Tuning a Minibinder Against Ribosomal Protein L23

The starting design is a helical minibinder of 94 residues that rests its third and fourth helices against eukaryotic L23, a protein of the large ribosomal subunit. All structures and outcomes here come from computational prediction, and none has been confirmed by experiment.

Target sequence: MDKYRIVRHPLTTEHAMKKIEDHNTLVFVCDNRASKPQIKKAVKQLYNVDCIKVNTLIRTDGLKKAYVKLKSEDDALEVANAIGII

Starting design: MEIRELYERFKEYDKGFEEDMEFYEKKYEKLADEGKDAYERVEGEEKERIRKLYESAYEILRRARESKGEKKKLYLRLFRRFLKLILKRLLRNQ

Folding the sequences together gives this model.
């Protein structure tokens, strides 16, 4: 599965911003078929950052929301700015 | 003003920020504004990186000003973090 198909776009809602601030975590909308390992690989390929874990849930519209926690040495805010999501 | 002095002021404000965020909001904005003199002297790729940080910082400040309660506090904390990044990069480029 193509990395652009796995990770579709980031979220910039208040909730997503709170995850950046409180949990060093980025929030993405992903393909519902995307597994956690696939999401982890796609984020590394797209943004060159290492995730320590990925948690997912299925939205009511059928798409998958992914919570991508970064390593403590990486700053989710700086990553978000560098990739243009803020 | 010297970028080192701006960063020292930032650190001083940061000590009290959590206790009175609205008092420090304008002080942080002034630090960001005053940092633009140093920003204008930055060249190349680093200038573009700092430009993006400024753009994000002011957008977040705008959201904070349109917000109340915990939402406002979240955005002010994010603004402080962007400002810290800006000042550290400007200091490094002296």

Along helix 4, binder K71, L74, R77 and L78 lie against the target helix bearing E14, M17, K18 and E21. Binder R81 forms salt bridges with target E21 and D75, F82 touches target L77, N81 and I86, and binder L85 and R89 meet target E78. From helix 3, binder K52, L53, S56 and I60 gather around target N81 and I86. Each candidate is made from the running best, initially this design.

The first candidate carries the swap L74→E, and predicted affinity decreases sharply. The leucine nestles among target E14, M17, K18 and E21, whereas the glutamate version cannot be placed reliably on the target. A likely reason is that it trades nonpolar contact for a negative charge between two acidic residues.

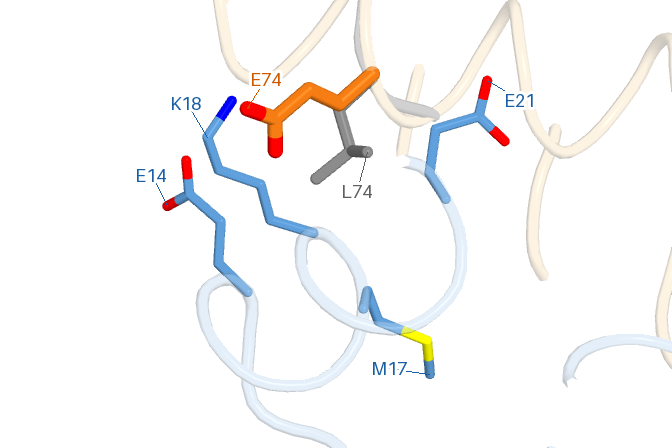
L74→E laid onto the earlier pose, with the old side chain gray, the new one orange, and target E14, M17, K18 and E21 blue. The close-ups each come from a single predicted structure, whose polar contacts are dashed; the description keeps to bonds found in a majority of the models.

With L53→H in helix 3, the design comes out behind in the prediction. Leucine rests against target N81, and histidine hydrogen bonds to it instead. However, the backbone hydrogen bond between binder K52 and that asparagine disappears, as does the contact of binder L85 with target E78. The new bond apparently does not repay these losses.

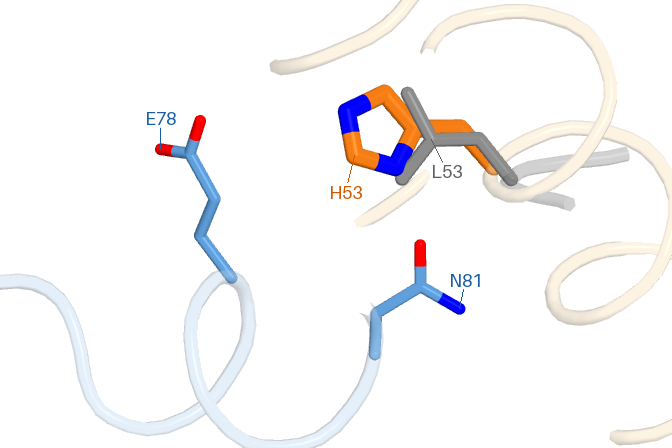
L53→H with target E78 and N81.

Pairing K52→A with L74→F makes the modelled interaction much weaker. Beforehand, K52 shares a backbone hydrogen bond with target N81 and L74 sits by target M17; afterward, no dependable arrangement emerges. The phenyl ring may be too bulky for the leucine's place, but the effects of the two swaps cannot be separated.

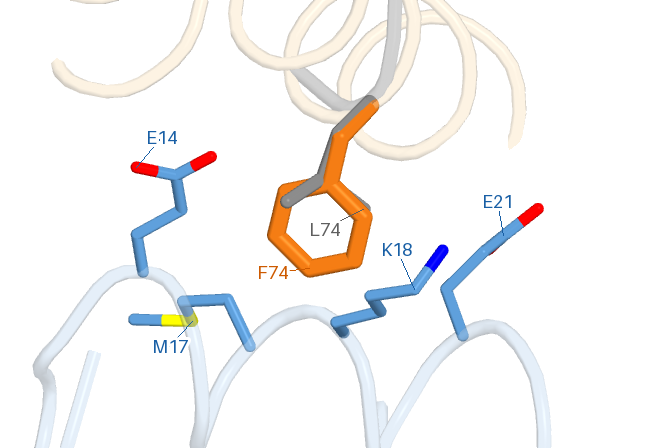
L74→F laid onto the earlier pose beside target E14, M17, K18 and E21.

The next candidate has Y13→K in a binder loop, and predicted affinity increases. Neither side chain keeps contact with the target. Elsewhere, binder R77 goes from leaning on target E21 to forming salt bridges with target E21 and D22. These may help, although the contacts do not explain how the loop swap would produce them. K13 enters the running best.

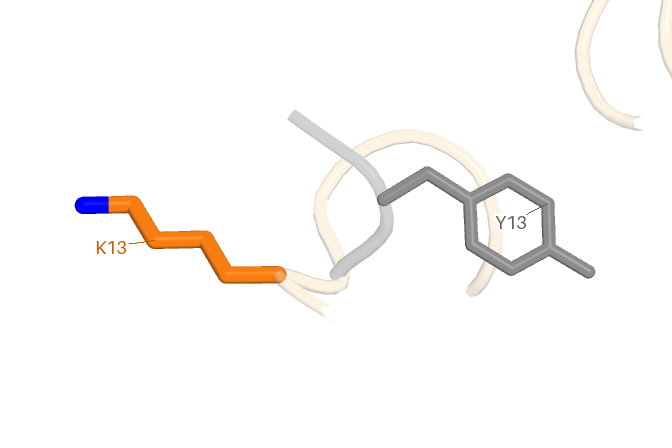
Y13→K, with no target residue near enough to draw.

When K71→F and F82→E are made together in helix 4, the modelled interface deteriorates greatly. K71 lies against target E14 and F82 against target L77, N81 and I86, but the altered binder has no well-defined position. A carboxylate beside leucine and isoleucine is plausibly costly, though the swap at 71 may also contribute.

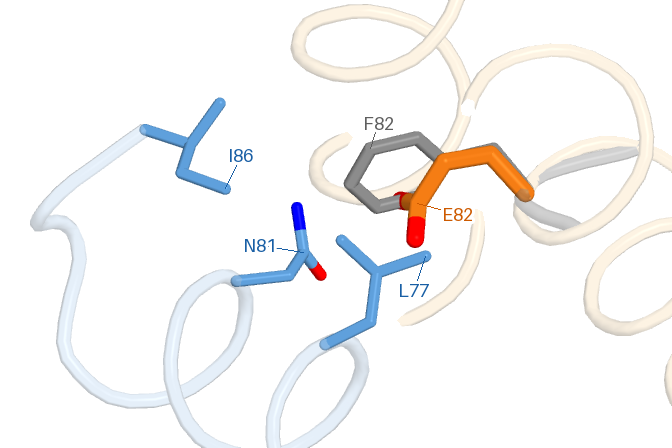
F82→E laid onto the earlier pose beside target L77, N81 and I86.

F82→Q alone comes out about level in the prediction. Glutamine still touches target L77 and hydrogen bonds to target N81, but gives up target I86. Binder K52 and S56 lose their bonds to that asparagine, and binder L78 leaves target L77. An aromatic ring thus seems dispensable here, with gains and losses roughly cancelling. The running best keeps F82.

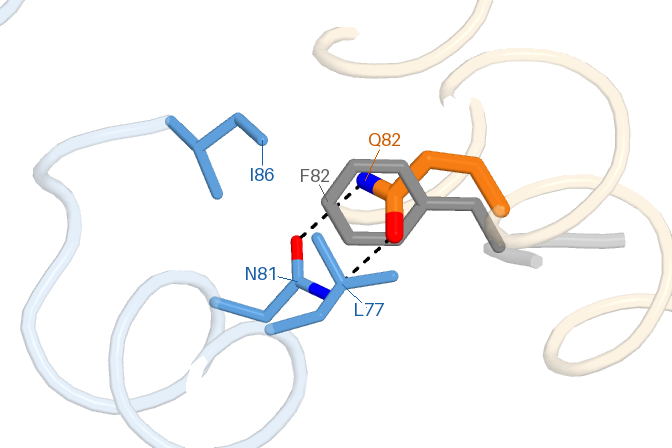
F82→Q with target L77, N81 and I86.

The helix 3 swap I60→W is far inferior by the score. Isoleucine makes a nonpolar contact with target I86, and with tryptophan the binder's placement becomes uncertain. Both residues are hydrophobic, so size and shape are the likelier problem: the broad indole may not fit between the proteins.

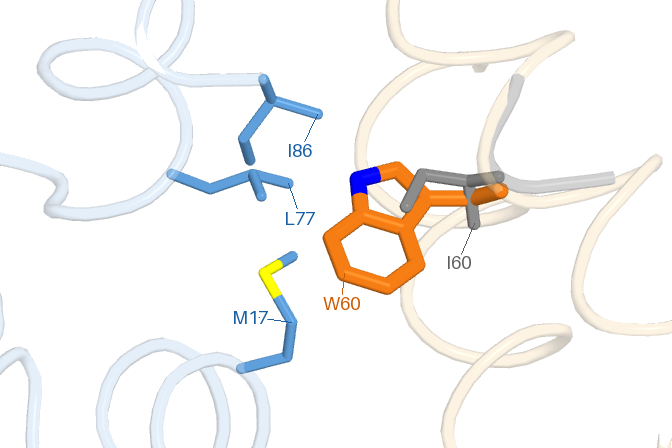
I60→W laid onto the earlier pose beside target M17, L77 and I86.

One helical turn away, S56→G makes the modelled interaction stronger. Serine hydrogen bonds to target N81 and the backbone of target I86, while glycine only grazes them. Binder L53 also loses touch with target N81, and binder R77 settles against target E21 again. The contacts do not readily explain the gain; perhaps removing the side chain eases a tight fit. G56 is carried forward.

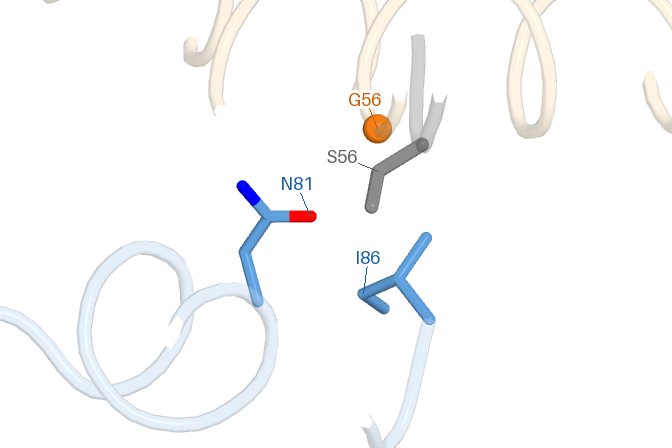
S56→G with target N81 and I86.

A candidate combining L74→E and R89→K falls behind in the prediction. Lysine preserves the arginine's salt bridge with target E78. The new glutamate, however, gives up the leucine's packing and sits near the like charge of target E14. Binder K71, Y75 and R77 also lose packing along that target helix, despite new contacts around target D75 and E78. Position 74 is the probable cause, given its earlier result alone.

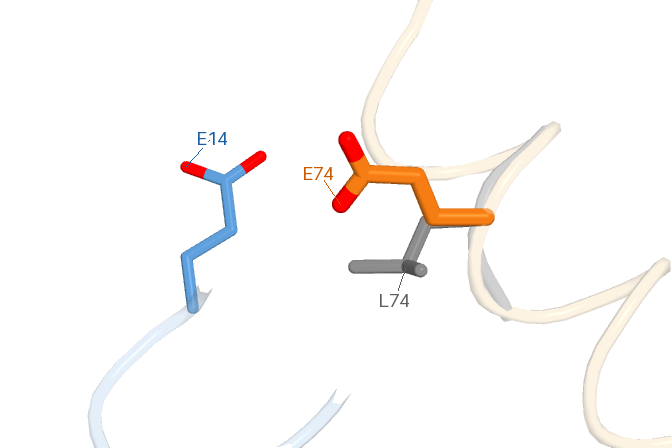
L74→E beside target E14, with the old binder laid onto the new pose.

With E59→K and R63→V, both in helix 3, the modelled interface improves. E59 only brushes target I86, whereas lysine donates a hydrogen bond to its backbone. R63 skims target T12, M17, I85 and I86, and valine has no lasting contact. The new bond is an attractive explanation, but removing a loosely engaged arginine could matter too. Both swaps join the running best.

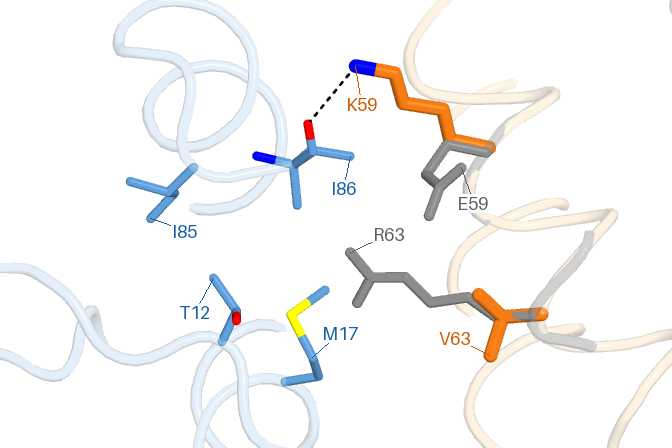
R63→V and E59→K with target T12, M17, I85 and I86.

Next comes R81→Y in helix 4, for which predicted affinity decreases steeply. The arginine forms salt bridges with target E21 and D75, hydrogen bonds to target N24 and the backbone of target I20 and E21, and lies against target L77. The tyrosine version yields no trustworthy complex. Its long, rigid ring may be unable to present a donor suitably in this polar site.

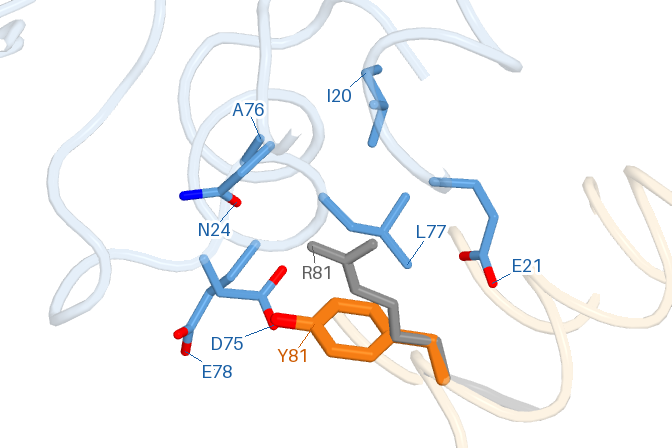
R81→Y laid onto the earlier pose beside target I20, E21, N24, D75, A76, L77 and E78.

At the same position, R81→H is superior by the score. In place of the arginine's salt bridges and wider network, histidine hydrogen bonds to target E21 and D75 and fits against both, as well as target L77. The gain comes even though binder R77 now approaches the like charge of target K18. A compact side chain reaching both carboxylates seems to matter more than a full positive charge. The running best takes H81.

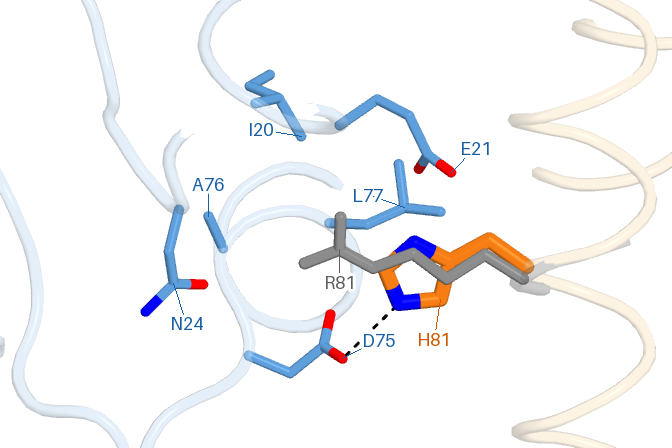
R81→H with target I20, E21, N24, D75, A76 and L77.

The swap Y75→G leaves the modelled interaction much weaker. Tyrosine covers target M17, which glycine cannot reach, and neighboring binder L74 loses contact with target E21. Binder R77 moves away from the charge of target K18, evidently too little compensation. Uncovering the methionine is a likely cost, and glycine may also loosen helix 4.

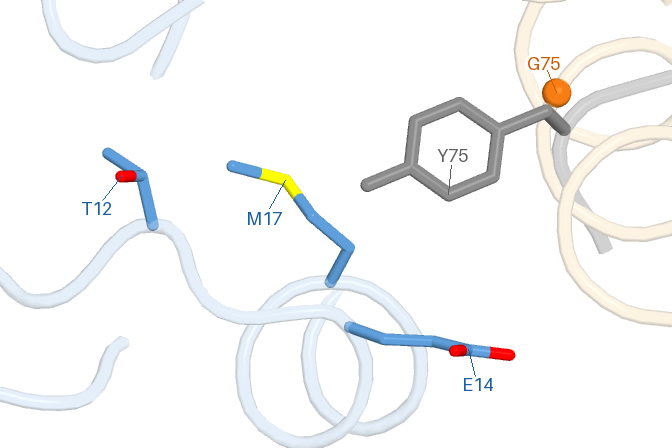
Y75→G with target T12, E14 and M17.

For K71→R, predicted affinity is essentially unchanged. Arginine keeps the lysine's contact with target E14 and adds a salt bridge to it. Such a pair near the edge of an interface competes with water, which may explain why it brings no clear benefit. K71 stays.

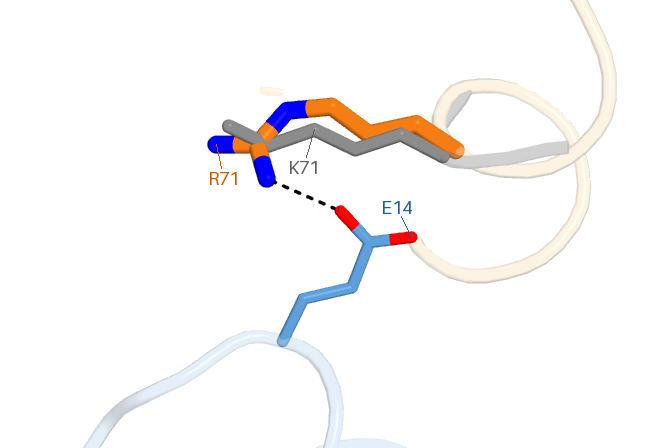
K71→R with target E14.

In the middle of helix 4, L78→Q puts the candidate far behind in the prediction. Leucine spans target M17, E21 and L77, linking the two target helices at the site. With glutamine, no convincing docking is found. A polar amide here would probably shed water without finding adequate hydrogen bond partners.

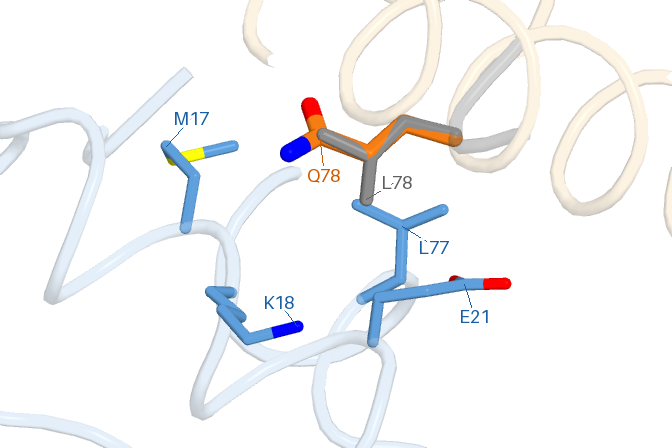
L78→Q laid onto the earlier pose beside target M17, K18, E21 and L77.

The candidate with K59→Y is about equal by the score. The lysine's hydrogen bond to the backbone of target I86 gives way to tyrosine lying against the same residue. The two ways of engaging it appear to be of similar worth, and K59 remains.

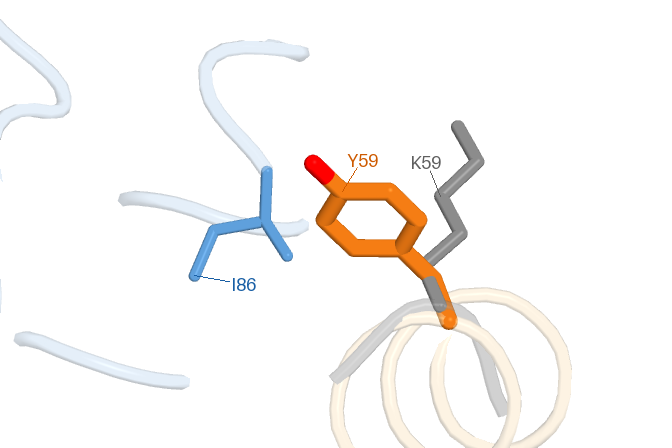
K59→Y with target I86.

L74→E is now tried on the current running best, and the modelled interface deteriorates severely. The leucine still sits among target E14, M17, K18 and E21, and glutamate again leaves the binder without a reliable position. The swaps adopted so far do not appear to offset an acid at this site.

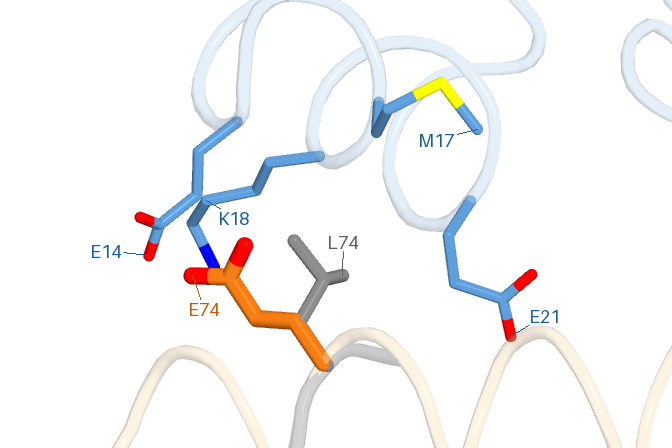
L74→E laid onto the preceding design's pose beside target E14, M17, K18 and E21.

With E70→M, near the start of helix 4, the modelled interaction holds about steady. Glutamate scarcely reaches target E14, and methionine makes no persistent contact. The position seems too peripheral for its charge to matter much, and the swap is not kept.

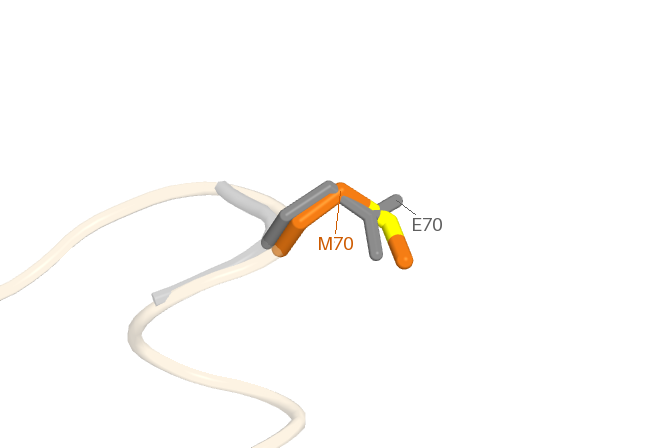
E70→M, with no target residue near enough to draw.

The best design overall carries Y13→K, S56→G, E59→K, R63→V and R81→H. It is far superior to the start by the score, and its interface is predicted with confidence.

Final design: MEIRELYERFKEKDKGFEEDMEFYEKKYEKLADEGKDAYERVEGEEKERIRKLYEGAYKILRVARESKGEKKKLYLRLFRHFLKLILKRLLRNQ

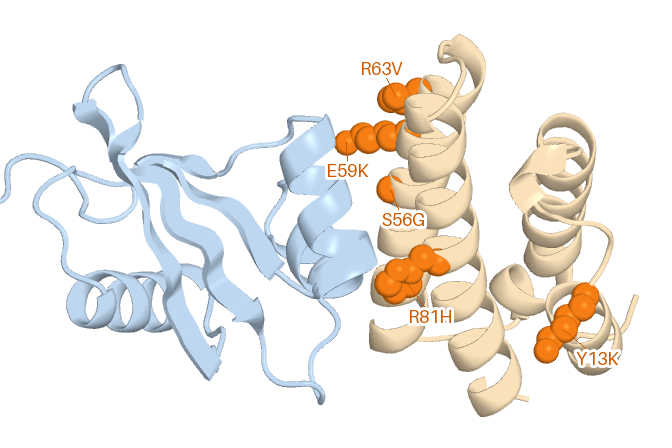
The final complex, with the target pale blue, the binder pale orange, and side chains that differ from the start as orange spheres.

Against this target, the predictions favor a nonpolar center on helix 4, where binder L74, Y75 and L78 cover target M17 and L78 also reaches target L77. Beside it, binder position 81 should hydrogen bond to target E21 and D75, with histidine preferred over arginine. Position 82 accepts phenylalanine or neutral glutamine. At the ends of the helix, lysine or arginine at 71 meets target E14, and binder R89 pairs with target E78.

On helix 3, facing target N81 and I86, the predictions favor leucine at 53, glycine at 56, isoleucine at 60, and lysine or tyrosine at 59. They also favor binder K13, for reasons that remain unclear. They argue against an acid at 74, a polar amide at 78, loss of the side chain at 75, and large rings such as tryptophan at 60 or tyrosine at 81. An added hydrogen bond or salt bridge is no guarantee of higher predicted affinity and should be weighed against the contacts it displaces.